Reshaping a minibinder against RecR

The surface this minibinder covers on RecR, a DNA repair protein from Bacillota, combines the exposed edge of a strand with a greasy patch formed by nearby helices and loops. Every structure and outcome here is computed, and no binding has been measured.

The target sequence is: MYYPEPISKLMDSFTKLPGIGPKTAVRLAFFVLNMKEDDVLDFAKALANAKRELTHCSVCGHITDQDPCVICQDETRDQSLICVVQDPKDVIAMEKMREFNGKYHVLHGAISPMDGIGPEDINVPSLINRLKDEEISELILATNPNIEGRRPRCIYPDL

The starting binder is: RKEITIDFPNLDLEEVEKELKELDEEDEEAILFALALLSYLREYLEKDGFPDLKIRIRLIVLN

The predicted pose of the binder on its target:
Amino acid sequence: MYYPEPISKLMDSFTKLPGIGPKTAVRLAFFVLNMKEDDVLDFAKALANAKRELTHCSVCGHITDQDPCVICQDETRDQSLICVVQDPKDVIAMEKMREFNGKYHVLHGAISPMDGIGPEDINVPSLINRLKDEEISELILATNPNIEGRRPRCIYPDL
Amino acid sequence: RKEITIDFPNLDLEEVEKELKELDEEDEEAILFALALLSYLREYLEKDGFPDLKIRIRLIVLN
């Protein structure tokens, strides 16, 4: 037994994060143990509050602590223009460019027949309801190509 | 900044596929995603009537 159980549990918790292996988990655990206790408590509170307070906007699906989100509440935006994105981080990227003045719809995934992912497995049915209930004139489909996966993975029946 | 704009009542998925391939031949997964979504929208909106809708397709690269 190299480590007391509280340290082992902390390291195990860090290894659950993507990209964090055992070596990095040890460094993170000991860094946290050398922090002032108040700073550790503030960090733990931030983790818990983020998980509890953030939700998906009931209108567009963006990550938010208000419902509807601040973008959906913004009446200065073009109410007839929706940009469809796959992930909340794409909303942030589009907003940073400061070239878009419409609203968003976040799918939380992509339709993939190869993976068995249909529109009802992601936030497409709510998009259809928006198109029926709101006076939408334009729909922009924005995609985020996989930088590493520019190689085709198309699976067609005829090989 | 490349984009294709299609009026939804005149949506032709085969022509859309050709135009998207001319814009970015290497981004096949993005093209398939766009075509699948457009096909689904067409199917469901036709059941309830066809709204006046202009569809703009833009490929956005995030770093």

The binder has 63 residues, so any higher number belongs to the target. Its second helix lies across target I111, V124 and I128, while its second strand pairs with the target strand around L139 and L141. Each round makes two swaps in the best design so far and is compared with that design.

Round 1. What do E19→D and F33→H do to the starting binder? Result: a large predicted gain. Position 19, in the first helix, has no lasting target contact either way. In the second helix, F33 rested against target Q86, L107 and T143, whereas H33 meets A110 and hydrogen-bonds to the backbone of I111. The binder also repositions. A ring that can hydrogen-bond plausibly suits this target loop, though neither swap is tested alone. Both are carried forward.

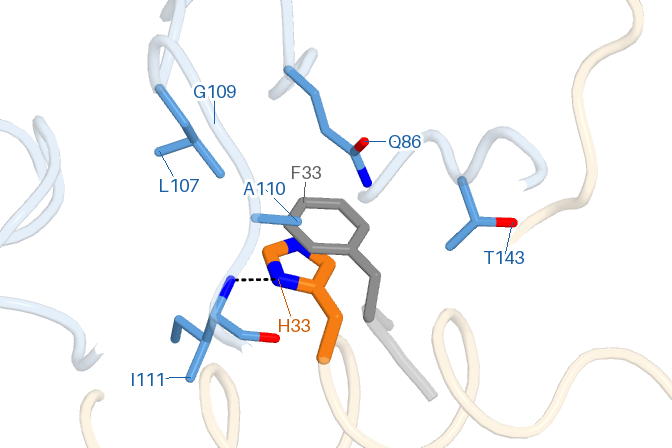
F33→H near target L107, A110 and I111, with the old side chain gray, the new one orange and target residues blue. Each close-up shows one of several predicted models, with close polar atoms joined by dashes; a bond that most other predictions lack is treated as absent in the text.

Round 2. How does the binder take L32→E and R56→T? Result: no real change in predicted binding. E32, in the second helix, only grazes target P113. On the strand, T56 trades arginine's salt bridge with target E138 for a hydrogen bond and keeps the backbone pairing, so that salt bridge seems dispensable. Neither swap is kept.

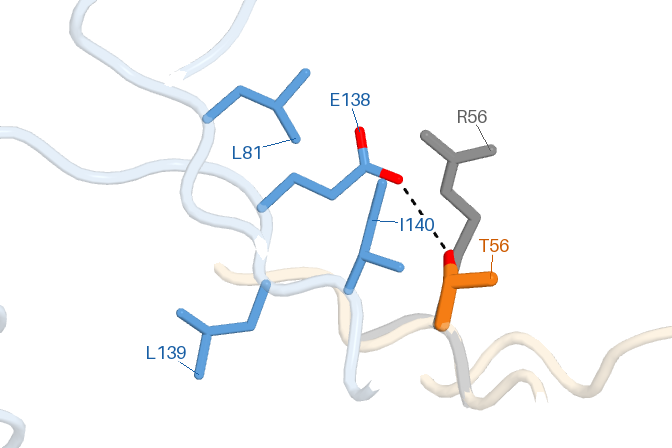
R56→T beside target E138, L139 and I140.

Round 3. What about L53→Y and I60→V, in the loops flanking the binder's strand? Result: a poorer predicted binder. L53 nestled against target I136, S137 and E138, but the bulkier tyrosine just brushes L131 and I136. V60 leaves target M94 and A142 for I140. The binder shifts and K54 loses its backbone hydrogen bonds, suggesting that one end of the strand pairing frays.

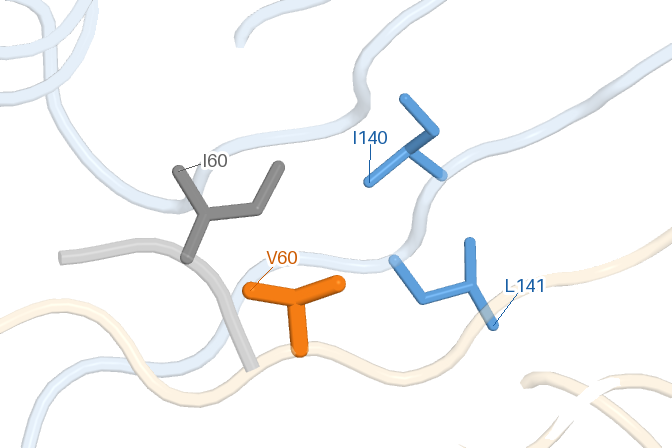
I60→V near target I140 and L141, with the old binder overlaid on the new pose.

Round 4. How do L53→Q and I57→L fare? Result: predicted binding holds level. Q53 stays against target I136 and hydrogen-bonds to its backbone, while L57 covers L141 as isoleucine did. The binder moves, losing the H33 hydrogen bond but finding new contacts along its helix, which may compensate. The round 1 design stays.

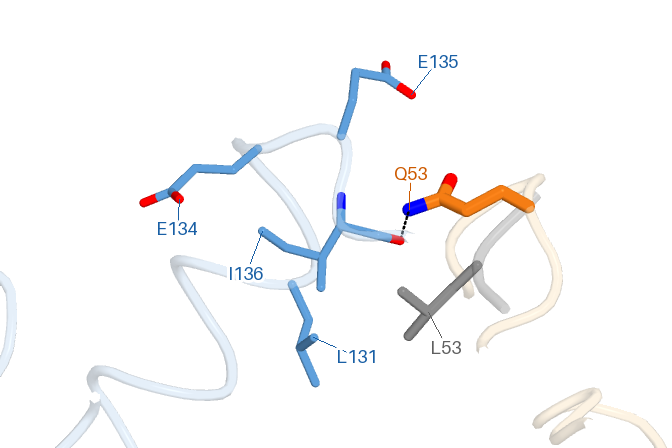
L53→Q among target L131, E134 and I136, with the old binder overlaid on the new pose.

Round 5. What happens with F50→M and R56→T? Result: a predicted gain. Loop residue F50 lay against target L131 and K132, while M50 has no stable contact. T56 keeps the backbone pairing, and binder K54 takes over the salt bridge to target E138. Binder L41 also reaches I128. Losing the bulky ring may let the helix settle, but the contacts do not establish which swap helps. Both join the best design so far.

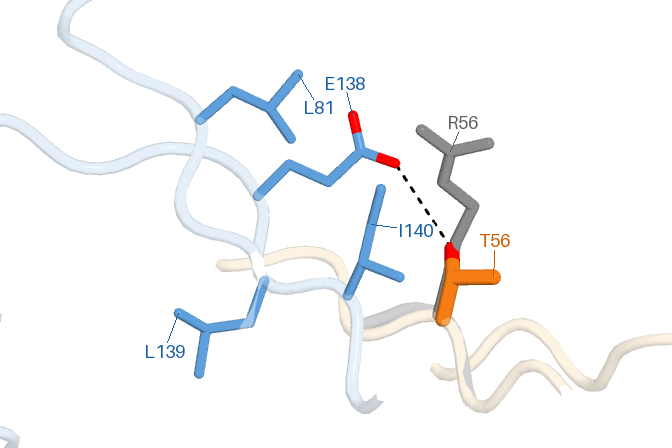
R56→T alongside target L81, E138 and I140.

Round 6. Where do L37→I and I55→M lead? Result: a predicted loss. In the helix, I37 keeps target I111 and L141 but lets go of V124. On the strand, M55 leaves L141 and stretches toward L131, S137 and E138. Both residues remain hydrophobic, so shape may be the problem.

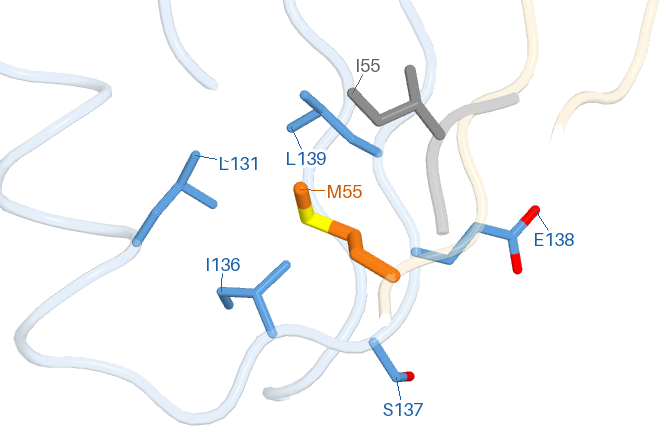
I55→M near target L131, E138 and L139, with the old binder overlaid on the new pose.

Round 7. What comes of L53→Y with L62→F? Result: the model predicts a poorer binder. Y53 gives up leucine's whole footing along target I136 to L139. Near the binder's tail, F62 moves from target D90 and A93 to M94 and A142. The binder is displaced and the K54 salt bridge breaks. Tyrosine at 53, shared with round 3, is a reasonable suspect.

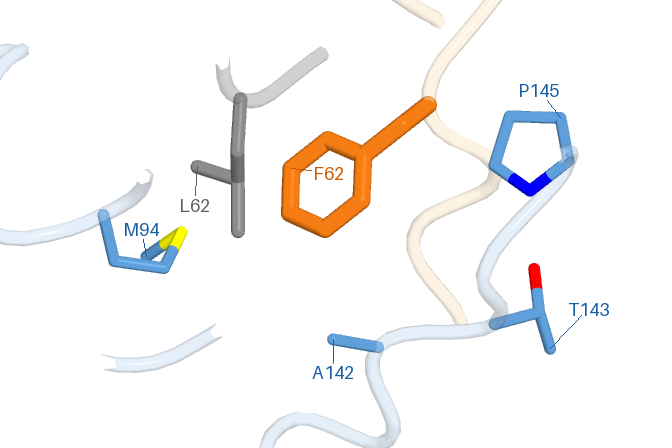
L62→F by target M94 and A142, with the old binder overlaid on the new pose.

Round 8. How does I55→M combine with I60→V? Result: predicted binding falls. M55 holds target L139 but loses L141. The shorter V60 keeps its backbone hydrogen bond to T143 but no longer reaches M94 or A142. Thinner hydrophobic contact at both ends of the strand could account for the loss.

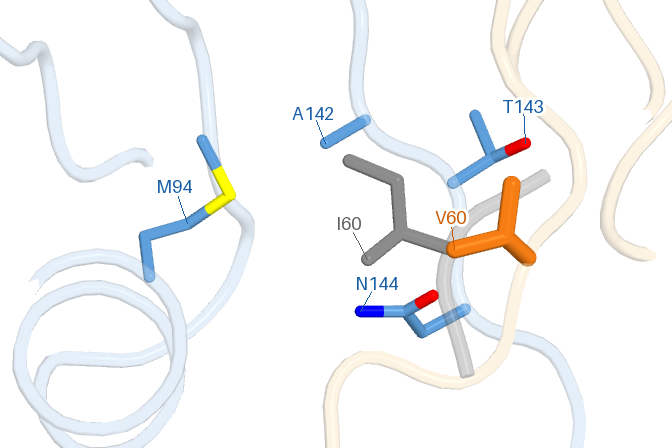
I60→V near target M94, A142 and T143.

Round 9. What is the effect of L37→V and R58→K? Result: neither a predicted gain nor a loss. V37 retains only target L141, while K58 preserves the strand pairing and leans on I140. Since valine also gives up V124, that contact alone is unlikely to explain round 6. The round 5 design stays.

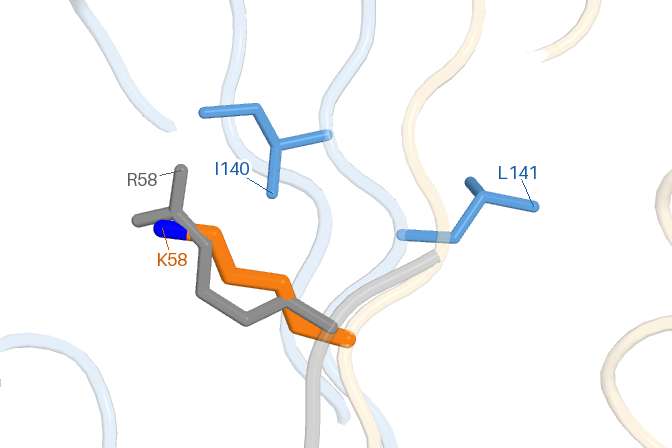
R58→K next to target I140 and L141.

Round 10. What follows from Y44→K and I55→M? Result: a comparable predicted binder, which is not kept. In the helix, K44 touches target I128 as tyrosine did, presumably through its carbon chain. M55 again leaves L141, and binder D48 forms a salt bridge with target K132. Methionine at 55 is therefore tolerated in some company.

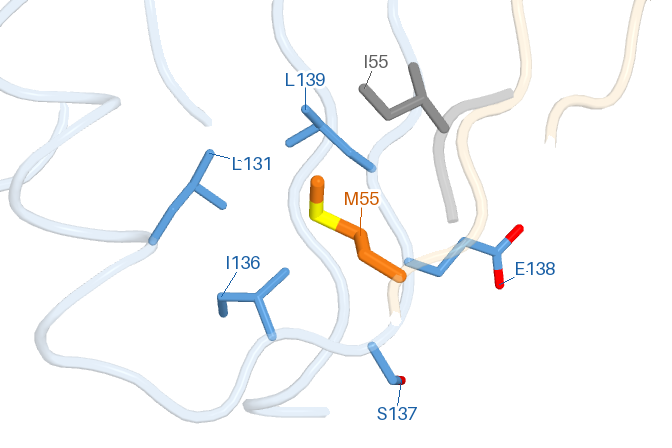
I55→M among target L131, S137 and L139, with the old binder overlaid on the new pose.

Round 11. What if L59→V accompanies I60→V? Result: the prediction is essentially unchanged. Position 59, on the strand, only skims target T143 with either residue. V60 loses its hold on M94, A142 and T143, and the contacts do not explain why this costs so little. Valine here need not be what hurt rounds 3 and 8. Neither swap is adopted.

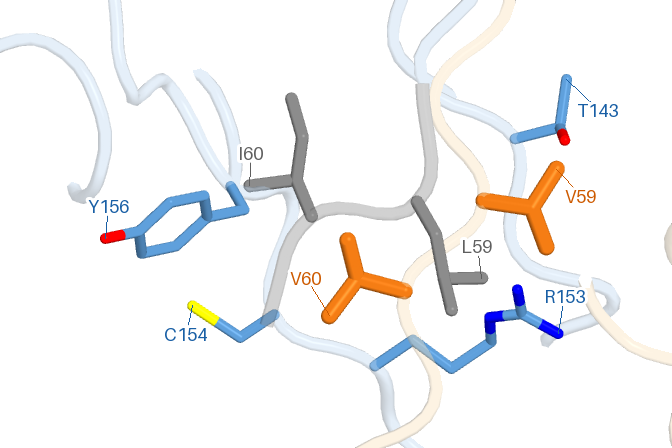
L59→V and I60→V near target T143, R153 and Y156, with the old binder overlaid on the new pose.

Round 12. How do E26→D and L37→Y play out? Result: a large predicted loss. Loop position 26 stays clear of the target. Y37 still meets target I111 and L141 but not V124, and the binder shifts, with A36 leaving I111 and L41 leaving I128. A large ring with a polar tip probably fits this greasy patch badly and pries the helix away.

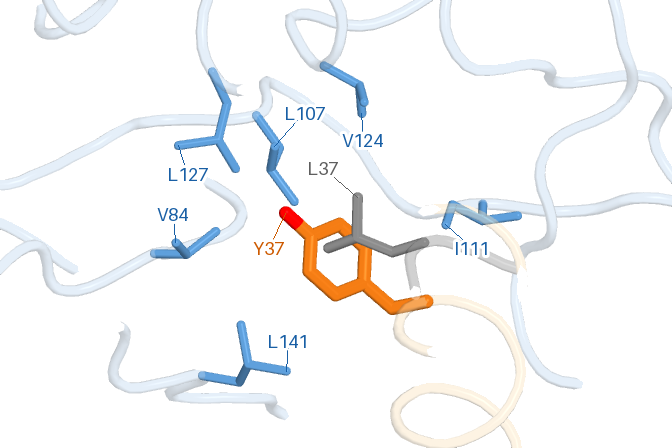
L37→Y among target I111, V124 and L141.

Round 13. What do Y40→M and L53→R bring? Result: a far poorer predicted binder. In the helix, M40 keeps target P119 and V124 but loses I128. R53 replaces leucine's snug fit with hydrogen bonds to the backbone of target L131, E134 and I136. The binder moves, and L41 and L45 also come off I128. Uncovering that hydrophobic residue may be costly, though either swap could be responsible.

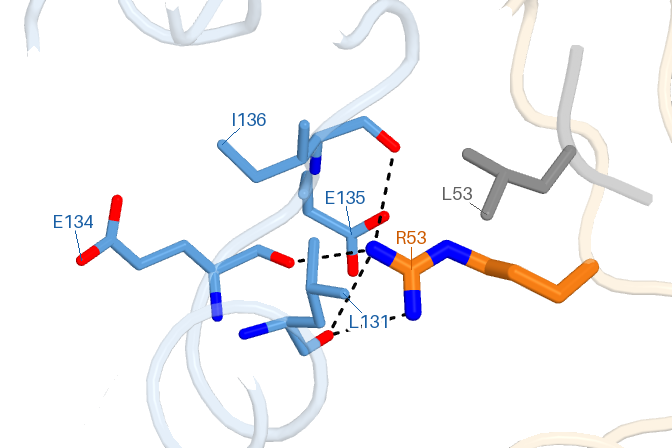
L53→R near target L131, E134 and I136, with the old binder overlaid on the new pose.

Round 14. How does Y44→K pair with L62→F? Result: predicted binding stays about even. K44 adds a salt bridge to target E120, and F62 exchanges D90 and A93 for a wider patch including M94, I147 and P152. The binder shifts and L45 loses I128 and L131, perhaps cancelling those additions. The pair is not kept, but it strengthens the suspicion about tyrosine in round 7.

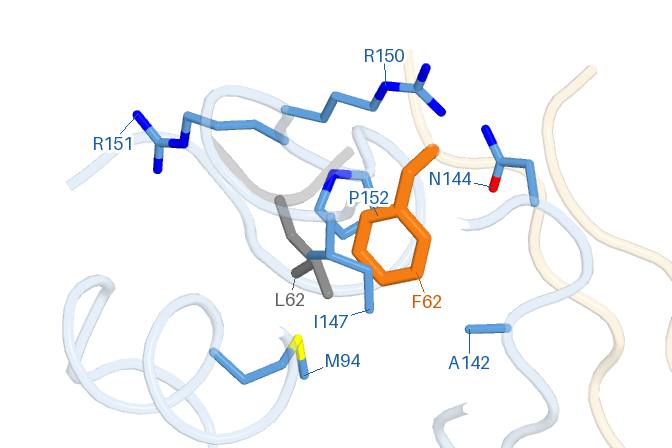
L62→F among target M94, I147 and P152, with the old binder overlaid on the new pose.

Round 15. What happens with L32→E and I55→V? Result: no appreciable predicted change. Position 32 remains at the rim, brushing target P113 and M114. V55, branched like isoleucine and well suited to a strand, keeps both L139 and L141. The best design so far is unchanged.

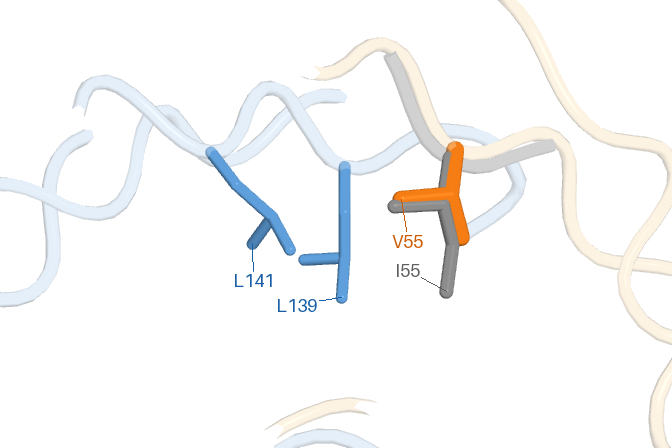
I55→V against target L139 and L141.

Round 16. Where do L53→K and L62→E leave the binder? Result: with a predicted loss. K53 gives up target I136 to L139 for a hydrogen bond to the backbone of L131. E62 leaves D90 and A93, possibly repelled by the aspartate, and only skims N146. Both swaps replace a leucine with a charge, and their effects cannot be separated.

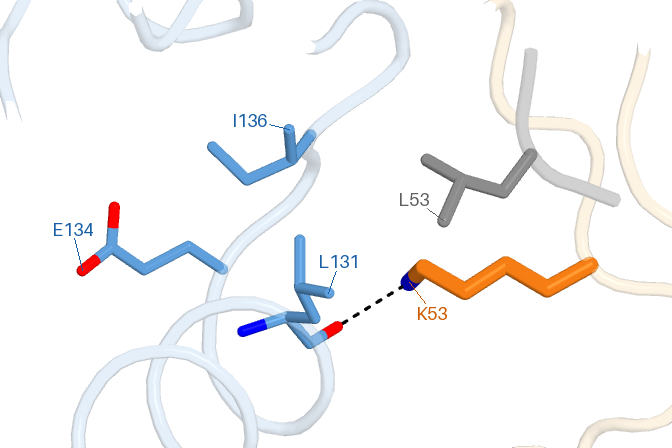
L53→K near target L131, E134 and I136, with the old binder overlaid on the new pose.

The best design overall comes from round 5 and carries E19→D, F33→H, F50→M and R56→T. It is a far better predicted binder than the start, with a confidently modelled interface.

Its sequence is: RKEITIDFPNLDLEEVEKDLKELDEEDEEAILHALALLSYLREYLEKDGMPDLKITIRLIVLN

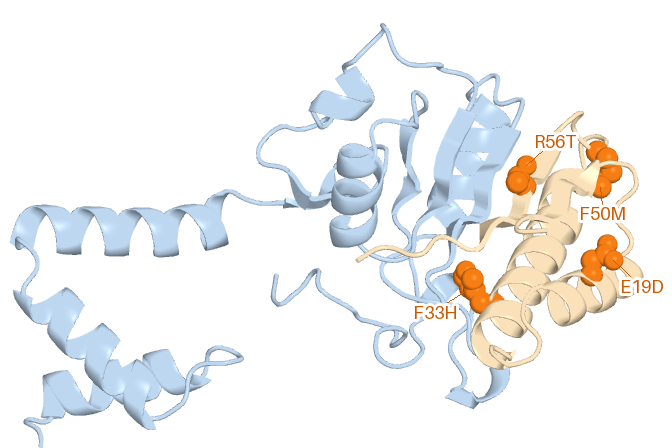
The final complex, with the target pale blue, the binder pale orange and the changed side chains as orange spheres.

The predictions favor a binder whose strand pairs, through residues 54 to 60, with the target backbone from S137 to T143. Outward-facing chemistry there looks flexible, with threonine accepted at 56 and lysine at 58. Positions 55 and 57 suit branched hydrophobic residues over target L139 and L141, while methionine at 55 is unreliable. On the helix, the predictions favor histidine at 33 beside the backbone of target I111, leucine or valine at 37, and Y40, L41 and L45 covering target I128. In the loops, leucine fits at 53, with glutamine tolerated, and 62 accepts leucine or phenylalanine.

The swaps to avoid, bearing in mind that each was tested with a partner, are tyrosine at 37, tyrosine or a positive charge at 53, and possibly methionine at 40 or glutamate at 62. In these predictions, added salt bridges do not make up for disturbing the hydrophobic fit.